The starting design was a 121-residue nanobody (VHH), set against a phage integrase SAM-like domain-containing protein from Bacillales.

Target sequence: MELAKGEGKELAHRGTTFADFFEHWIYLVKVNDVKETTFQNYVRTLGIVRNLFQDIQLKDLNDIVVQKKIDEYAKTHSRKTTHEVLRKIKTSLRDAYARGYIANDFARLVKTRGENPPK

Starting nanobody: QVQLVESGGGSVQAGGSLRLSCAASGVTGSILGMGWFRQAPGKQREFVAAILPRSGGTYYADSVKGRFTITRDNAKNTMYLQMDSLKPEDTAVYYCNAEVQEGPYDTSIYWGQGTQVTVSS

Modelled complex:
């Protein structure tokens, strides 16, 4: 469900994709919490989220799916870059859990690929 | 190369209206969103409004909600900001931006040069 800032529309609707949730979250929450230059980094992360997660529904997301997508991203990006992307994703998912949009607080189970030696 | 050109700025009396336009050219990737930010003298640039075509979402800063309306025309790559019930505190340089995905993980953010809006009492 698509939402407009400040109107309280339908953000909680269960049919939303993770990417659409992340978009609404940055424009309704983060834009007010951070400096504009930091907000632009969230906008860049939204682009990454849309590419990695495509139309995966928020309600179908779990630690295994997120870990797989982050590991895919890590194959072509530095450990530092991957960590910064994952951190923003995890923050959004903890907020989704706190607001009741997802049933489990699974974000804490996801880790940056660069913390483990290559196989 | 992506270029953004704002137009429609100017001076109006409090209570008046202005319509800003932002035209994007040279876009080779997908536009993920377009938006307006503003900067008053001595202040940090602040968010005003955004329109994101994939979700259809429109977003507004609390200070402009109900007075400003962001739209995008059917030709795409041009957006408008209708500013009604203008107040002196809306005085600022208004910048449009565009968020363009140019590769799988490569989103670039482009800014216009800004257009002055001045609201007199």

All structures and outcomes described here were computed, and none was measured in an experiment. Numbering is sequential along each chain, and changes always refer to the nanobody.

The nanobody lay across a mostly helical surface. CDR2 met target E23, H24 and Y27, while CDR3 ran along target Q40 to L52 and reached Y73 and H77. Framework residues F37, F47 and W111 covered a region that included target Y27, V31 and E36.

## Variant 1: Y59H

Y59 in CDR2 hydrogen-bonded to target E23 and H24 and also lay against Y27 and L28. With histidine there, predicted affinity was far lower. No reliable pose emerged, so contacts could not explain the drop, though the smaller ring may have covered too little in this setting.

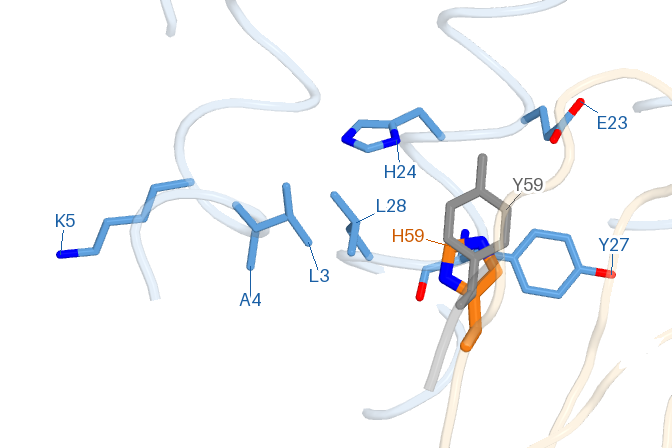
Y59H beside target E23, H24, Y27 and L28, with the old side chain gray, the new one orange and target residues blue. These views use one predicted model apiece and draw its polar contacts as dashes; the text counts only contacts that most of the models share.

## Variant 2: Y59R+E99R+I109Y

Besides Y59, this variant replaced two CDR3 residues: E99, which hydrogen-bonded to target Y27 and touched V43, and I109, which rested on target Q40, V43 and R44. It ranked far lower than the start. The nanobody could not be placed with confidence, and no single change could be blamed.

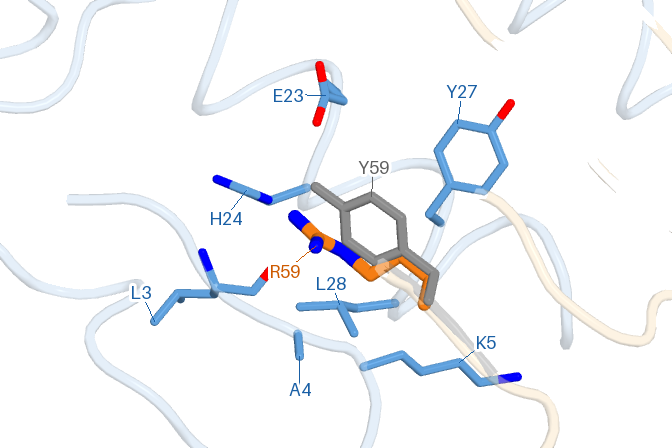
Y59R near target E23, H24 and Y27, with the variant laid onto the earlier pose.

## Variant 3: Q101T+Y105T

In CDR3, Q101 hydrogen-bonded to the backbone of target G47, and Y105 lay among target I48, N51, L52, Y73 and H77. The modelled interface deteriorated. T101 made no lasting contact and T105 only grazed the target, although nanobody D106 gained a hydrogen bond to target H77. Threonine was probably too short at one or both positions.

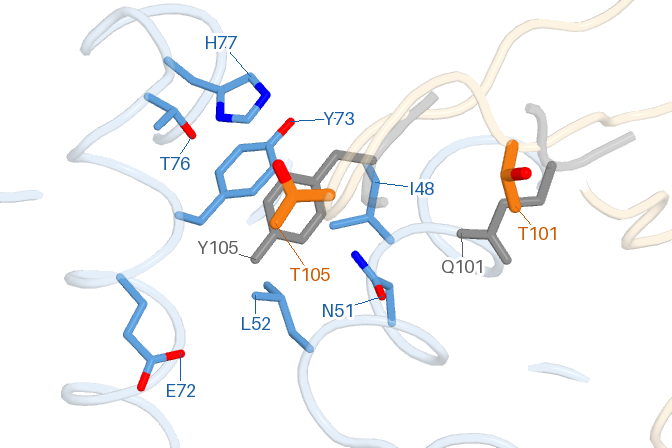
Y105T and Q101T with target I48, N51, L52, Y73 and H77.

## Variant 4: Y105W+I109P

This pair replaced the Y105 ring, near target I48 and Y73, and the I109 side chain, along target Q40, V43 and R44. The modelled interaction got stronger, and this became the working design. W105 kept the tyrosine's partners, P109 touched only target Q40, and nanobody E99 gained a hydrogen bond to that glutamine. The larger indole may have filled its site better, or proline may have stiffened CDR3, but their effects were not separated.

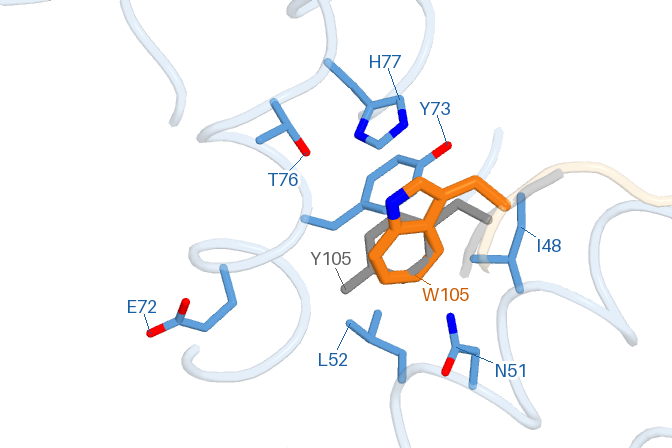
Y105W among target I48, N51, L52, Y73 and H77.

## Variant 5: E99Y

E99 now hydrogen-bonded to target Q40 and touched V43. Tyrosine gave higher predicted affinity and was carried forward. Y99 hydrogen-bonded to target E36 and lay against F39, Q40 and V43. Elsewhere, nanobody R54 gained a salt bridge to target D20, while nanobody R45 lost one to target E36. A neutral ring likely suited this partly nonpolar patch better than a carboxylate did.

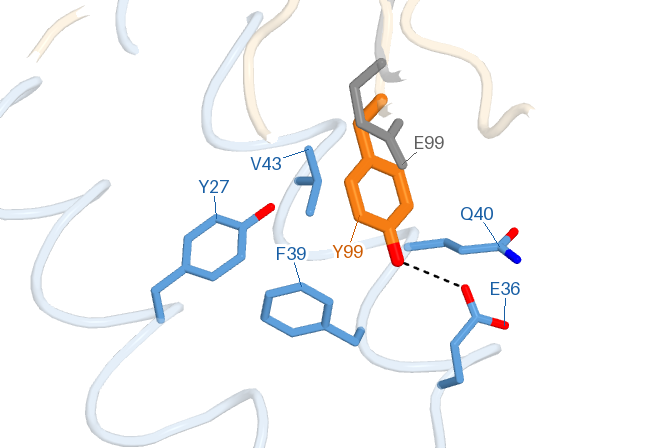
E99Y with target E36, F39, Q40 and V43.

## Variant 6: L32F+L52F+Y59H

L32 in CDR1 touched target V43, and L52 in CDR2 touched target E23 and Y27. Y59 hydrogen-bonded to target H24 and lay against Y27 and L28. The modelled interface improved, and all three changes entered the working design.

F32 covered target L46, G47 and R50, F52 extended its reach to target V43 and L46, and H59 hydrogen-bonded to target E23. Nanobody R45 regained its salt bridge, while R54 lost those to target D20 and D55. The phenyl rings plausibly buried more nonpolar surface. Y59H alone had sharply hurt the starting design, so its effect may have depended on the surrounding residues.

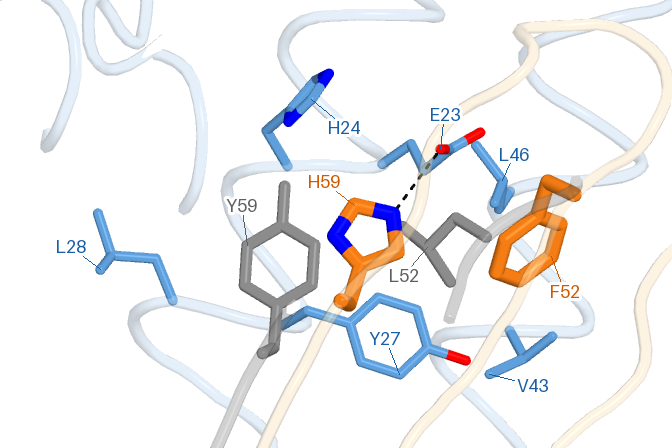
Y59H and L52F with target E23, H24, Y27, V43 and L46.

## Variant 7: F52L+T107P

F52 spanned target E23, Y27, V43 and L46, while T107 in CDR3 only brushed target R44 and G47. Predicted affinity was much lower than for the working design. Leucine no longer reached target V43 or L46. P107 formed a backbone hydrogen bond to target R44, but nanobody W105 lost contact with target I48. Either the missing ring or a reshaped CDR3 could have been responsible.

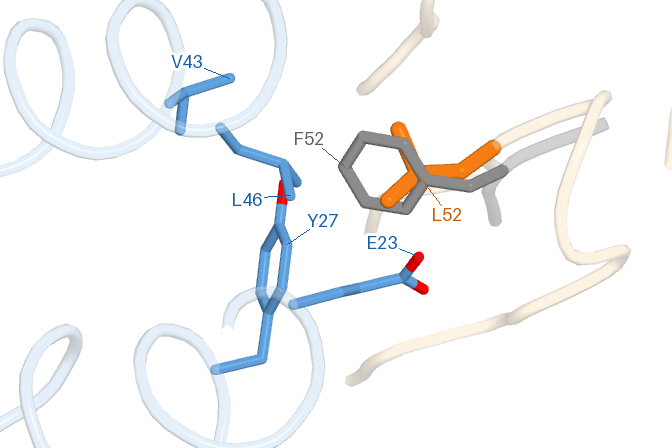
F52L with target E23, Y27, V43 and L46.

## Variant 8: R54H+P109S

R54 in CDR2 sat near the similarly charged target R50, and P109 by now scarcely met target Q40. The ranking was essentially unchanged, so the working design stayed. H54 had no consistent partner, and S109 hydrogen-bonded to target Q40. Removing a repulsion and adding a hydrogen bond brought no net gain, perhaps because both positions were peripheral.

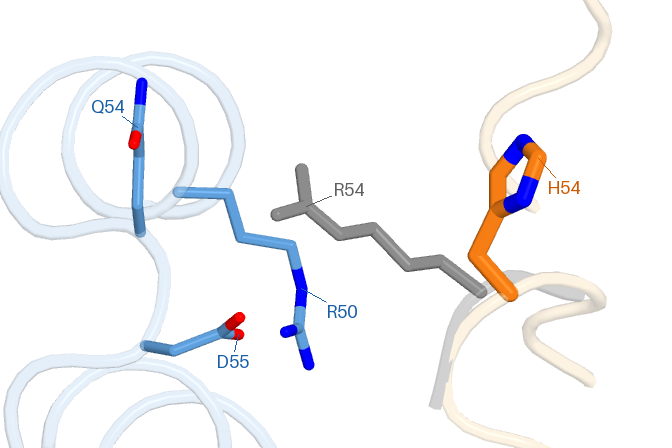
R54H near target R50, Q54 and D55.

## Variant 9: T107H

Here T107, in light contact with target R44 and G47, was replaced alone. The modelled interaction got much weaker. Yet H107 hydrogen-bonded to the backbone of target G47 and lay against G47 and I48. These added contacts did not explain the result, though fitting a ring there may have strained the loop.

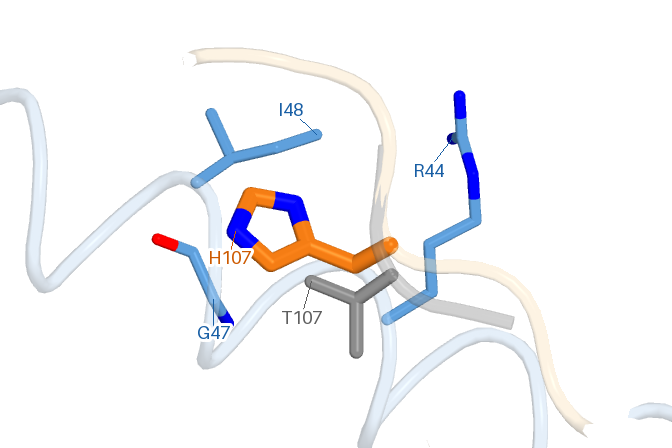
T107H beside target R44, G47 and I48.

## Variant 10: N97R

N97, at the base of CDR3, only skimmed target Q40. Arginine left predicted affinity about the same and was not kept. R97 formed a salt bridge with target E36 and a hydrogen bond to Q40, while nanobody R45 and Y99 lost their corresponding bonds. The new side chain apparently took over partners that were already engaged.

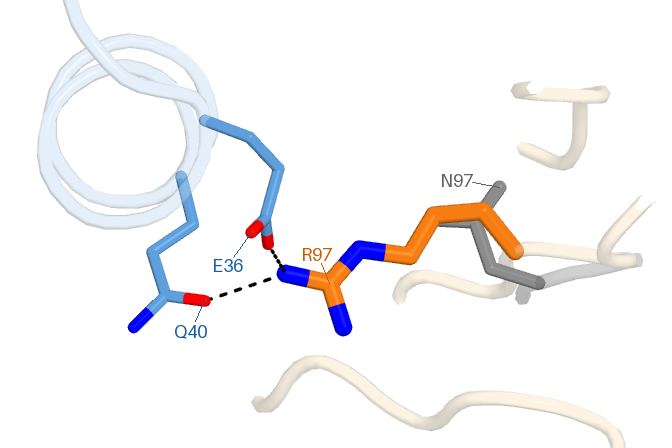
N97R with target E36 and Q40.

## Variant 11: S55T+G57Y+P109Y

In CDR2, S55 hydrogen-bonded to target E23 and G57 grazed it, while P109 lay lightly on target Q40. This variant ranked far lower. T55 touched target D20 and no longer bonded to E23, Y57 reached target E10, and Y109 met target F39 and Q40. Nanobody Y99 also lost its hydrogen bond to target Q40. The added bulk may have disrupted these polar contacts, but no change was isolated.

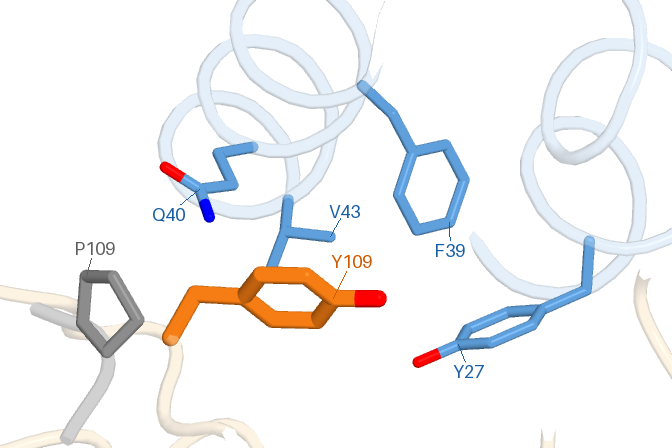
P109Y near target Y27, F39, Q40 and V43.

## Variant 12: F52A

F52 linked target E23 and Y27 on one helix with V43 and L46 on the next. With alanine, the modelled interface deteriorated sharply. A52 touched only target E23. Together with the shorter reach of leucine, this suggested that a large ring was valuable for filling the space between the helices.

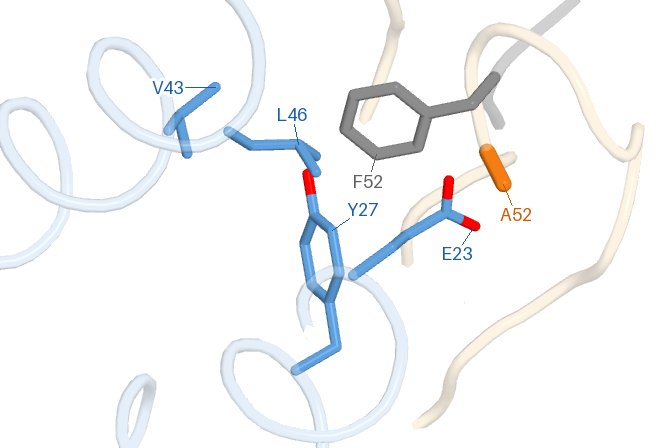
F52A with target E23, Y27, V43 and L46.

## Variant 13: F32H

F32 lay over target L46, G47 and R50. Predicted affinity was far lower with histidine. H32 lost target L46 and made only glancing contact with G47 and R50. Glycine leaves a flat patch on a helix, which a broad nonpolar ring probably covered better than a smaller, polar one.

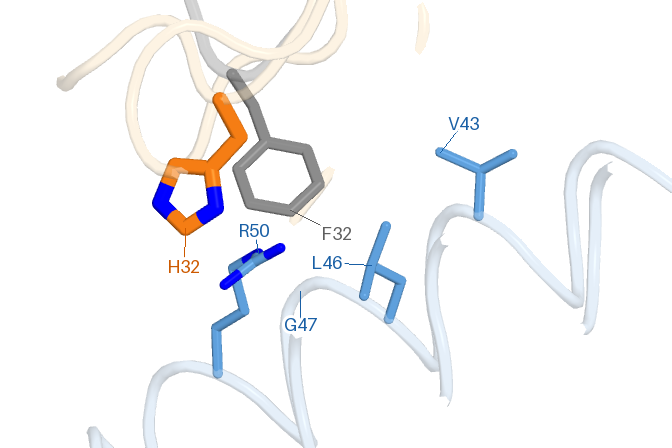
F32H near target V43, L46, G47 and R50.

## Variant 14: T107K

Lysine replaced T107 at its faint contact with target R44 and G47. The variant ranked much lower, and no dependable pose was found. Repulsion from target R44 was possible, but histidine had also fared badly, so limited tolerance for larger side chains was the broader explanation.

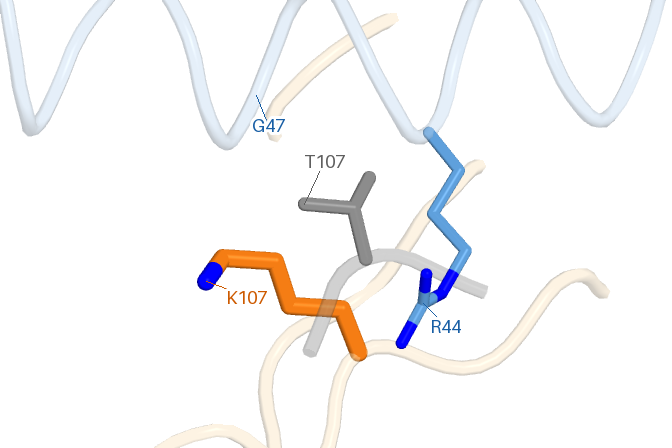
T107K near target R44 and G47, with the variant laid onto the earlier pose.

## Variant 15: H59Y+Y99R

H59 hydrogen-bonded to target E23 and touched H24 and Y27, while Y99 hydrogen-bonded to target Q40 and touched V43. The modelled interaction got far weaker. The nanobody adopted a different pose, with Y59 against target L28. Its R99 formed a salt bridge with target E36 but sat near the positive target K30. Tyrosine at 59 had served in earlier working designs, which cast suspicion on the arginine without isolating it.

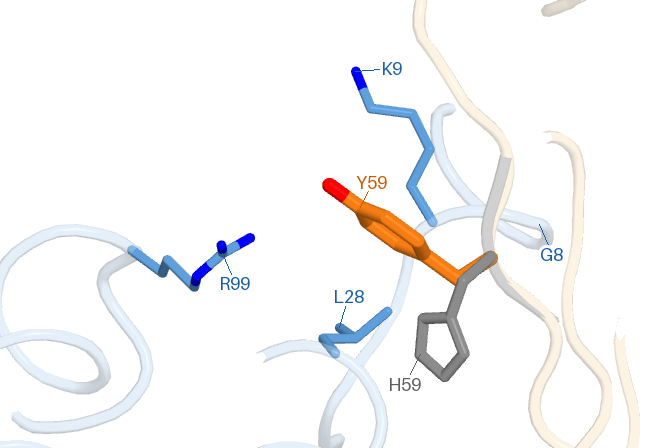
H59Y with target G8, K9, L28 and R99, the old binder laid onto the new pose.

## Variant 16: H59I

This variant exchanged only H59, the hydrogen-bonding partner of target E23. The modelled interface deteriorated greatly. I59 lay against target H24, Y27 and L28 but could offer no side-chain hydrogen bond, and nanobody F52 lost target V43 and L46. A polar ring seemed to help seat CDR2 in a way that a branched hydrocarbon could not.

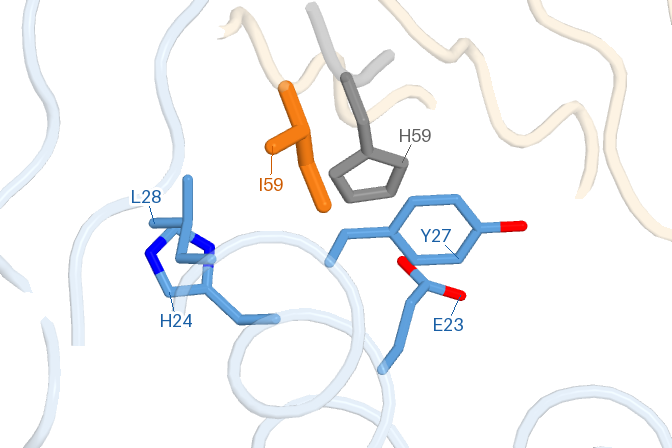
H59I with target E23, H24, Y27 and L28.

## Variant 17: S55N

S55 hydrogen-bonded to target E23. With asparagine, predicted affinity was lower. N55 bonded to both target D20 and E23, but nanobody F52 lost target V43, and Y99 lost its hydrogen bond to target Q40. The longer side chain may have shifted the nanobody enough to outweigh the added bond.

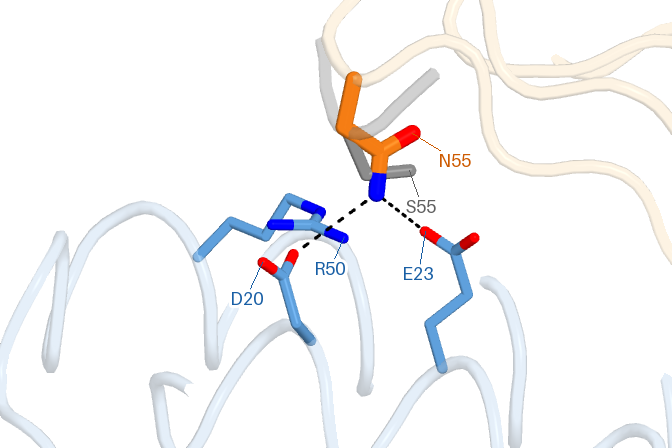
S55N near target D20, E23 and R50.

## The resulting design

Variant 6 remained the best overall, carrying L32F+L52F+Y59H+E99Y+Y105W+I109P. It ranked far higher than the start, and its interface was predicted with confidence.

Final nanobody: QVQLVESGGGSVQAGGSLRLSCAASGVTGSIFGMGWFRQAPGKQREFVAAIFPRSGGTHYADSVKGRFTITRDNAKNTMYLQMDSLKPEDTAVYYCNAYVQEGPWDTSPYWGQGTQVTVSS

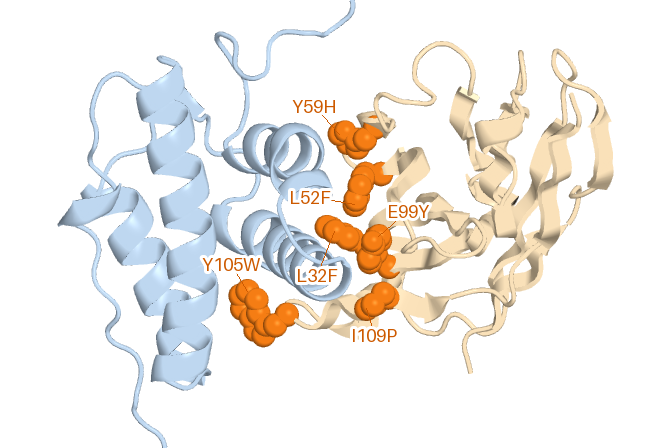
The final complex, with the target pale blue, the nanobody pale orange and side chains differing from the start as orange spheres.

## What the predictions favor

The predictions favor aromatic side chains along the target's helices: F32 over target L46 and G47, F52 between target Y27 and L46, and Y99 against target Q40 and V43. A large ring also seems suited to position 105, near target I48, L52 and Y73. Target E23 is best met by a small hydrogen-bond donor at nanobody 55 and a polar ring at 59, where histidine's value depends on context. Framework F37, R45, F47 and W111 complete the interface around target Y27, V31 and E36.

The predictions argue against smaller side chains at nanobody 32 and 52, a purely nonpolar one at 59, and larger ones at 55 and 107. Arginine at 99 is also suspect, although it was tried only in combinations. Extra hydrogen bonds and salt bridges appear to offer little when they displace existing ones or disturb the aromatic packing.